The target was ribonuclease VapC: MKILDSDHCIAILRGRLDLQMQVGATEDLAVTSVSVAELMHGANRSQRPADNLARLDVLLAALVILPFDEATARRFGVLKAALEKSGSPLHDMDLQIASIALENNAPLVTHNRRHFSRIENLTREDWLAE

The starting nanobody, numbered sequentially along its chain, was: EVQLVESGGGVVQPGGSLRLSCAASGFTLDNYVMYWYRQAAGIERELIASIPSTGLALYVDSVKGRFTISRDNSENTMYLQMNSLRAEDTGLYYCAAFNTARRNFWGGLDYWGQGTLVTVSS

All structures and binding outcomes here were computed, and none was measured.

## Step 1: Positions 102 and 105

Binding was evaluated for R to E at position 102 with F to M at position 105, which together hurt predicted binding, so the starting design remained the current lead. In its CDR3 loop, R102 had made a backbone hydrogen bond to target R14, while F105 lay against target I10, L13, R14 and R55. The variant could not be placed reliably. Flexible methionine may have been a poor substitute for the flat ring, although the charge reversal could also have mattered.

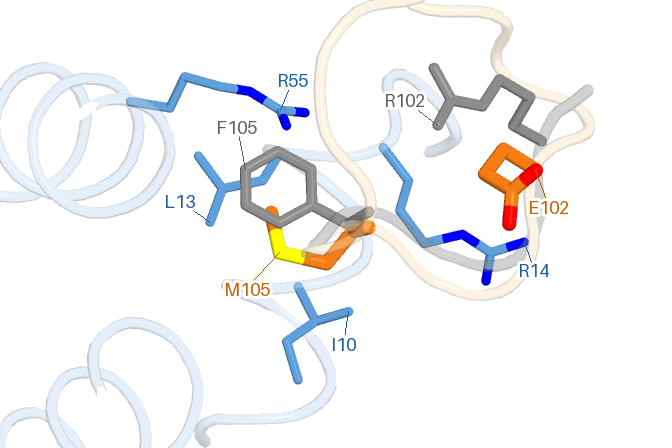
F to M at position 105 and R to E at position 102, with old side chains gray, new ones orange, and target I10, L13, R14 and R55 blue. Here and below, any dashes link polar atoms that lie close in one sampled model; the text follows the consensus of the predictions, so the two can differ.

## Step 2: Position 98

In this binder, F to H at position 98 sharply reduced predicted binding and was dropped. The CDR3 phenylalanine had rested against target R14, whereas histidine gave no dependable binding geometry. Because this change came alone, it suggested that a smaller, more polar ring suited the site poorly.

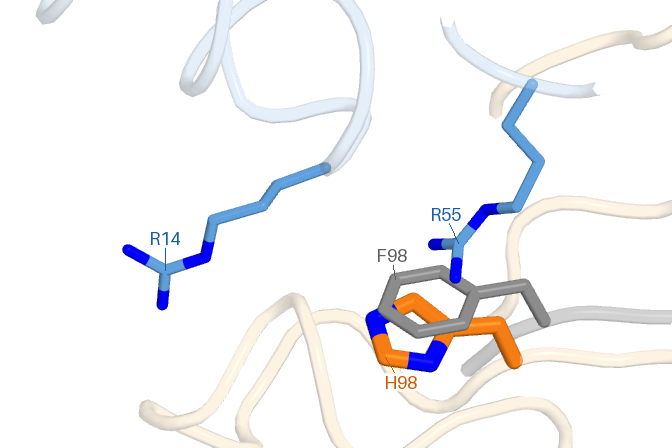
F to H at position 98, beside target R14 and R55.

## Step 3: Position 54

Benchmarked against the current lead, the variant with T to K at position 54 ranked higher for predicted binding and replaced it. The CDR2 threonine had hydrogen-bonded to target D18, and lysine lay against that residue instead. Their opposite charges may have helped, though no salt bridge was modelled.

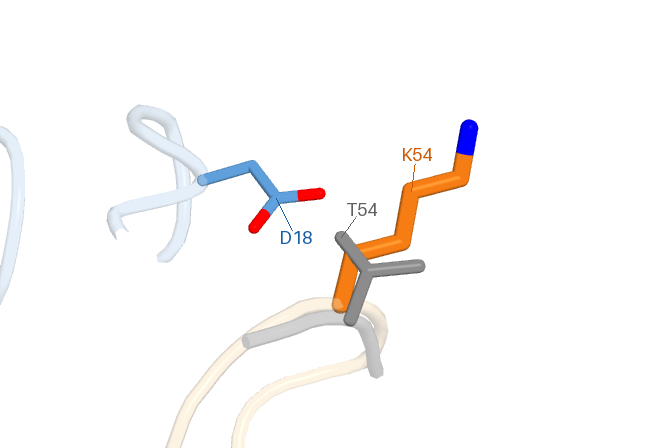
T to K at position 54, beside target D18.

## Step 4: Position 100

The thing to know about T to A at position 100 is that it weakened the predicted interaction, so the lead kept threonine. This CDR3 residue had sat against target R14 and G15, while alanine only grazed target R14 and R16. Trimming the side chain probably cost close contact in this setting.

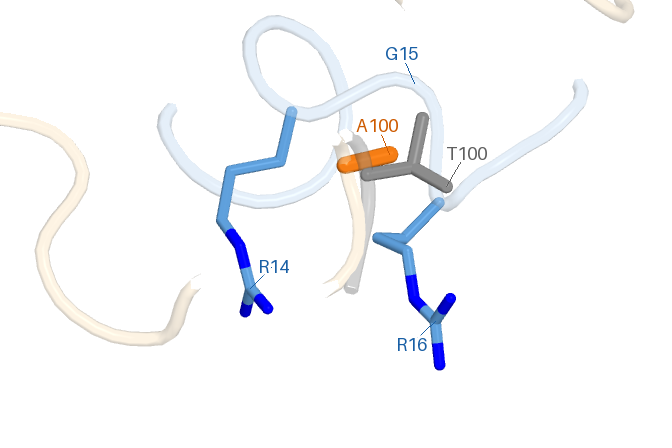
T to A at position 100, with target R14, G15 and R16.

## Step 5: Positions 30, 33, 100 and 103

Binding was evaluated for D to S at position 30, V to I at position 33, T to A at position 100 and R to E at position 103, which together hurt predicted binding badly. None was kept.

In CDR1, position 30 had no lasting target contact either way, while I33 pressed more closely on target R14 than valine had. In CDR3, A100 and E103 gained backbone hydrogen bonds to that arginine. However, binder F98 shifted from target R14 to R55, and binder L56 left target Q20. This mixture did not readily explain so large a drop.

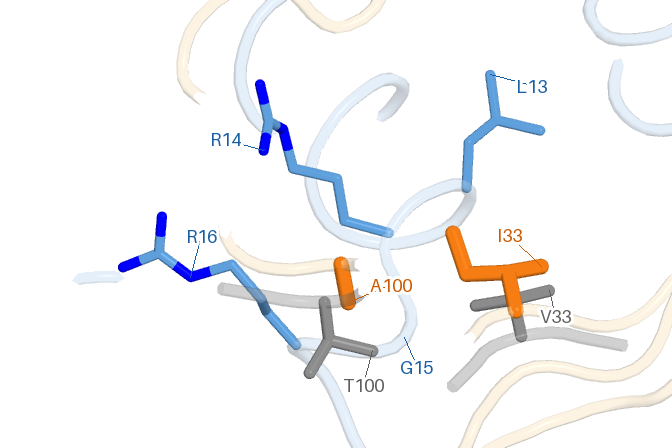
T to A at position 100 and V to I at position 33, with target L13 through R16.

## Step 6: Positions 54, 98, 100 and 101

In this binder, K to N at position 54, F to W at position 98, T to A at position 100 and A to D at position 101 together boosted predicted binding, giving a new lead.

Where lysine had touched target D18, binder N54 hydrogen-bonded to the backbone of target G15 and L17, a natural role for an amide beside a loop. The broader W98 ring reached both target R14 and R55. Binder A100 made a backbone hydrogen bond to target R14, and D101 formed a salt bridge with target R16, where alanine had merely brushed R14. No single change could take the credit, and A100, unfavorable alone, may simply have been carried along.

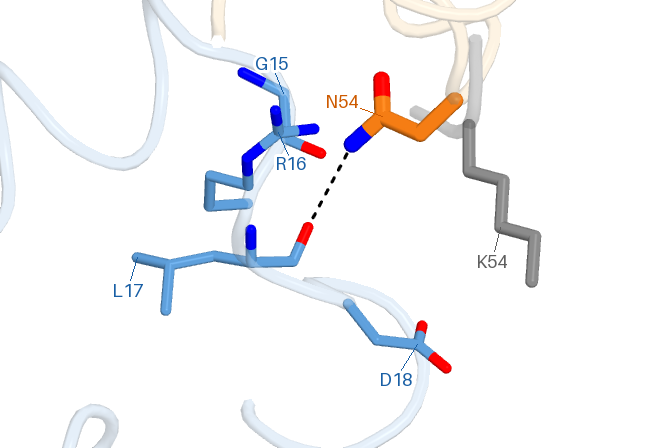
K to N at position 54, with target G15 through D18.

## Step 7: Positions 102 and 107

Against the current lead, the variant with R to A at position 102 and G to E at position 107 ranked higher for predicted binding, and both changes were carried forward. Binder A102 kept the hydrogen bond to target R14, which came from the backbone and needed no long side chain. Glycine had only skimmed target N52 and R55, but E107 settled against target loop residues S46 and Q47 and hydrogen-bonded to the Q47 backbone.

Binder W98 also traded target R14 for D51 and N52, and binder L109 reached target R48. Wider coverage around this loop plausibly helped, though neither change was tested alone.

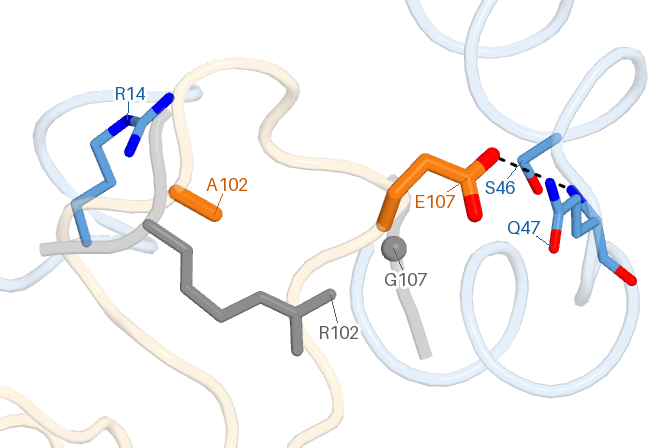
G to E at position 107 and R to A at position 102, with target R14, S46 and Q47.

## Step 8: Positions 35, 58, 102 and 106

Taken together, Y to Q at position 35, L to D at position 58, A to Y at position 102 and W to F at position 106 greatly weakened the predicted interaction and were discarded. In the lead, Y35 hydrogen-bonded to target R55, L58 touched target V58 and L59, and W106 spanned target I10, L39, G42, A43 and N52. No trustworthy arrangement emerged for the variant. Putting a charge against hydrophobic residues and shrinking the tryptophan were both plausible costs.

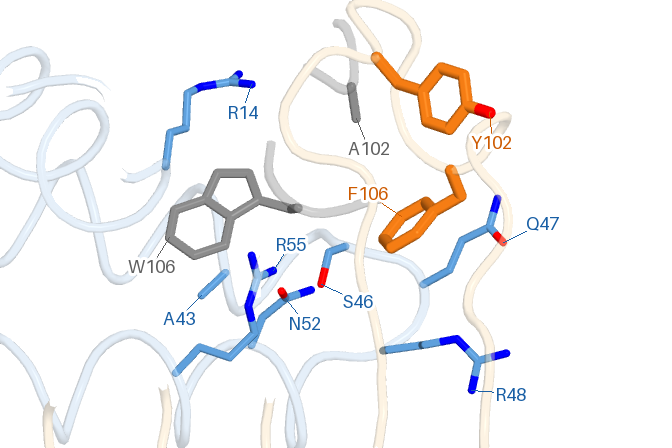
W to F at position 106 and A to Y at position 102, laid onto the earlier design's pose, with target R14, A43, N52 and R55.

## Step 9: Positions 52, 59, 98 and 105

Binding was evaluated for P to R at position 52, Y to N at position 59, W to S at position 98 and F to M at position 105, which severely hurt predicted binding. The lead stood. Its P52 met target G15, its Y59 lightly touched target V58, and its W98 and F105 both leaned on target R55. The variant's placement was uncertain, but losing those CDR3 rings may have removed much of the packing surface.

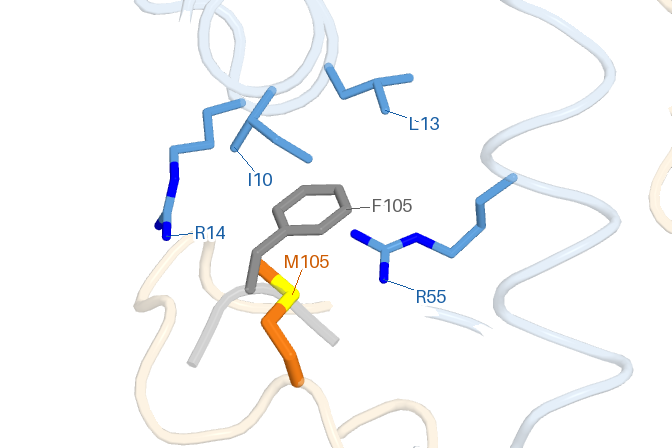
F to M at position 105, overlaid on the earlier design's pose, with target I10, L13, R14 and R55.

## Step 10: Positions 30, 33, 98 and 101

In this binder, D to S at position 30, V to I at position 33, W to F at position 98 and D to R at position 101 reduced predicted binding and were not kept. The CDR1 changes left their contacts much as before. Binder F98 retained target R55 but lost D51 and N52, while binder R101 gave up the salt bridge to target R16. Either the smaller ring or a positive charge near the target's arginines could have been responsible.

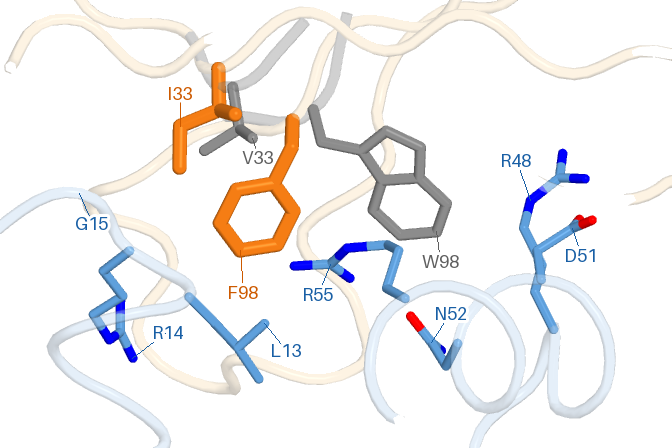
W to F at position 98 and V to I at position 33, with target R14, D51, N52 and R55.

## Step 11: Positions 101 and 106

Benchmarked against the current lead, the variant with D to W at position 101 and W to H at position 106 ranked far lower for predicted binding and was set aside. It yielded no convincing complex. Tryptophan could not reproduce the salt bridge to target R16, and histidine was probably too small and polar for the patch around target I10, L39 and A43.

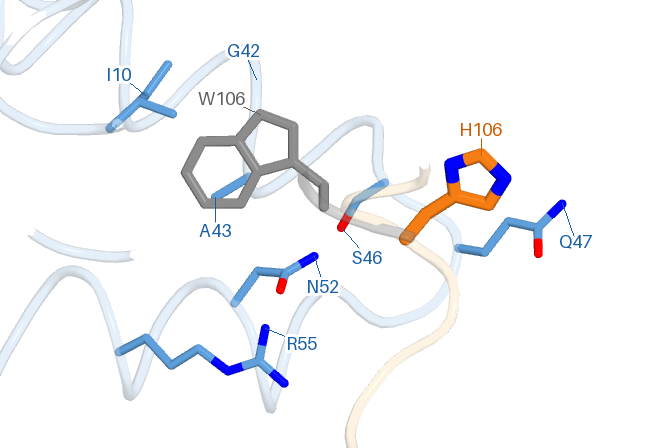
W to H at position 106, with target I10, G42, A43 and N52.

## Step 12: Positions 35 and 58

The thing to know about Y to D at position 35 with L to M at position 58 is that the pair weakened the predicted interaction, leaving the lead unchanged. Binder D35 formed a salt bridge with target R55, replacing tyrosine's packing and hydrogen bond. In CDR2, M58 kept target V58 but lost L59. The new charge pair apparently did not repay those losses.

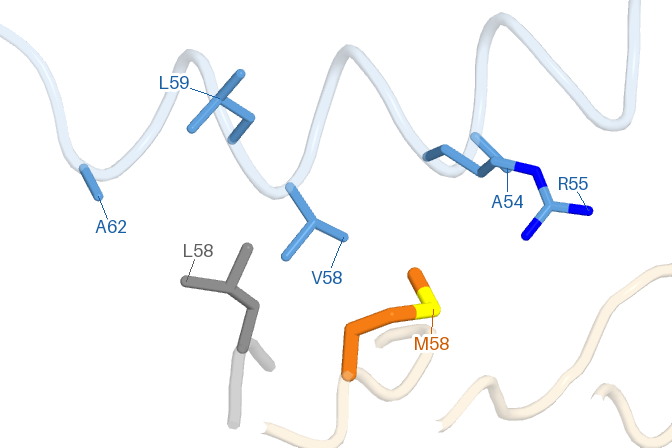
L to M at position 58, with target R55, V58 and L59.

## Step 13: Position 35

Binding was evaluated for Y to W at position 35, which hurt predicted binding greatly and was dropped. Tryptophan still lay against target R55 but lacked tyrosine's hydrogen bond. Elsewhere, binder W98 lost target D51 and binder W106 gained target L56. This lone change suggested that a ring was not enough, and that tyrosine's size and hydroxyl mattered.

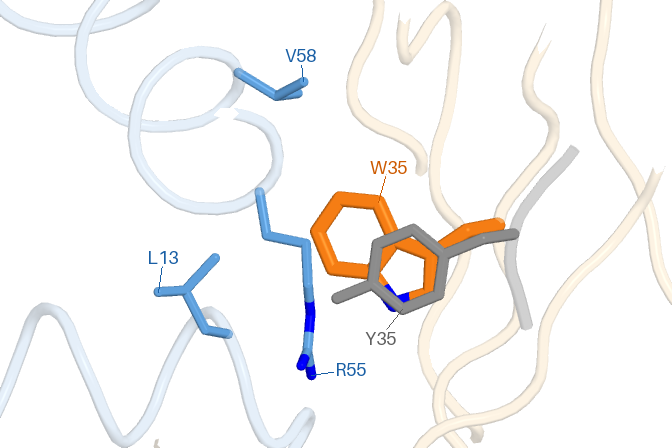
Y to W at position 35, with target L13, R55 and V58.

## Step 14: Positions 50, 52, 98 and 107

In this binder, S to E at position 50, P to K at position 52, W to L at position 98 and E to L at position 107 steeply reduced predicted binding. The lead stayed. Its compact S50 and P52 sat by target V58 and G15, respectively, and long charged replacements may have fitted poorly. Leucine also offered neither a ring for target R55 nor a side-chain hydrogen bond for target Q47. Without a reliable structure, these explanations remained tentative.

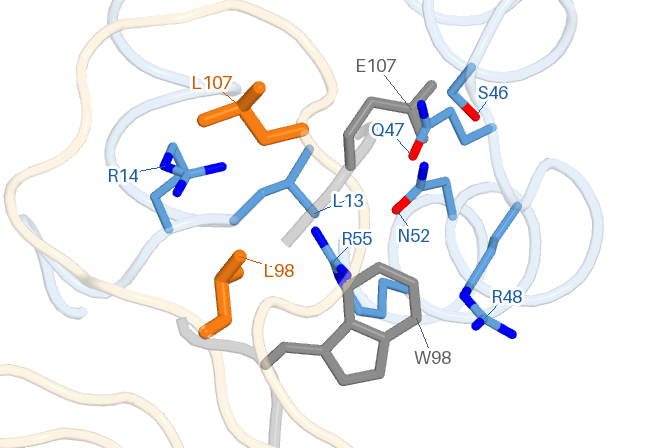
E to L at position 107 and W to L at position 98, with target S46, Q47, N52 and R55.

## Step 15: Positions 100 and 105

Compared with the current lead, the variant with A to Q at position 100 and F to N at position 105 ranked far lower for predicted binding and was discarded. How it would sit was unclear. Glutamine could in principle have preserved alanine's backbone bond to target R14, but polar asparagine seemed a poor replacement for phenylalanine against hydrophobic target I10 and L13.

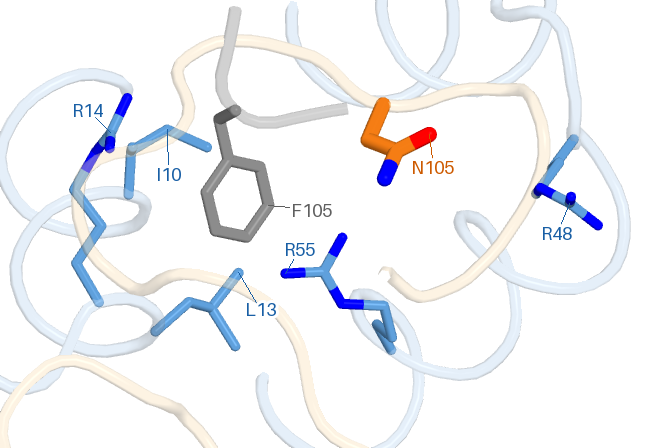
F to N at position 105, placed on the earlier design's pose, with target I10, L13, R14 and R55.

## Step 16: Positions 101 and 109

Together, D to Y at position 101 and L to E at position 109 greatly weakened the predicted interaction and were not kept. Binder Y101 touched target R16 without the salt bridge, and E109, despite its complementary charge, scarcely reached target R48, where leucine had rested. Binder N54 also lost its hydrogen bond to target L17. New contacts from binder W98 and G108 to target R48 apparently did not compensate.

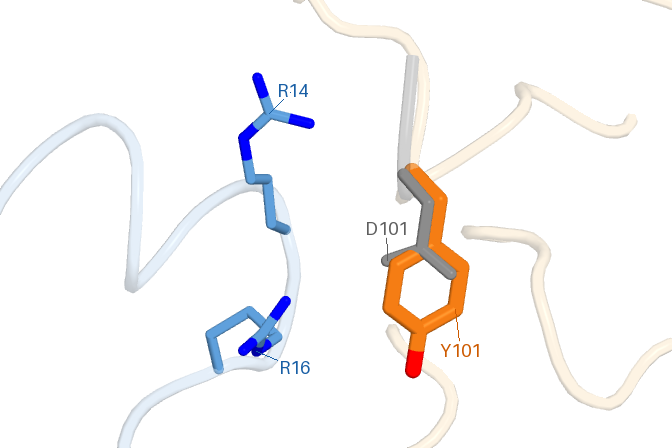
D to Y at position 101, with target R14 and R16.

## The final design

The lead from step 7 was best overall, with far better predicted binding than the start: EVQLVESGGGVVQPGGSLRLSCAASGFTLDNYVMYWYRQAAGIERELIASIPSNGLALYVDSVKGRFTISRDNSENTMYLQMNSLRAEDTGLYYCAAWNADARNFWEGLDYWGQGTLVTVSS

It differed from the start by carrying N54, W98, A100, D101, A102 and E107, and its interface was modelled with confidence.

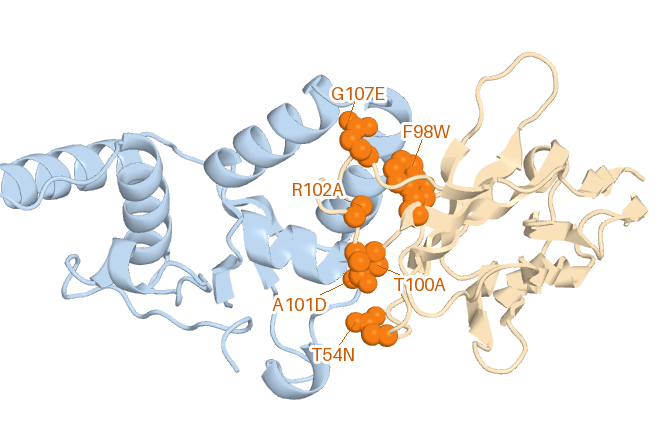
The final complex, with the target pale blue, the binder pale orange and side chains that differ from the start as orange spheres.

The predictions favored an aromatic core on the binder: Y35 and W98 against target R55, F105 against target I10 and L13, and W106 across the patch around target A43. Around it, they favored leucines at binder positions 58 and 109, an acidic residue at 101 facing target R16, and side chains at 54 and 107 able to hydrogen-bond to the target's loop backbone. Alanine sufficed at binder positions 100 and 102 in this combination.

The clearest things to avoid were tryptophan at binder position 35 and histidine at 98, each tested alone. Less certainly, because the changes came in groups, the predictions disfavored shrinking or removing the CDR3 rings, charging the interface leucines, and giving up the negative charge at position 101.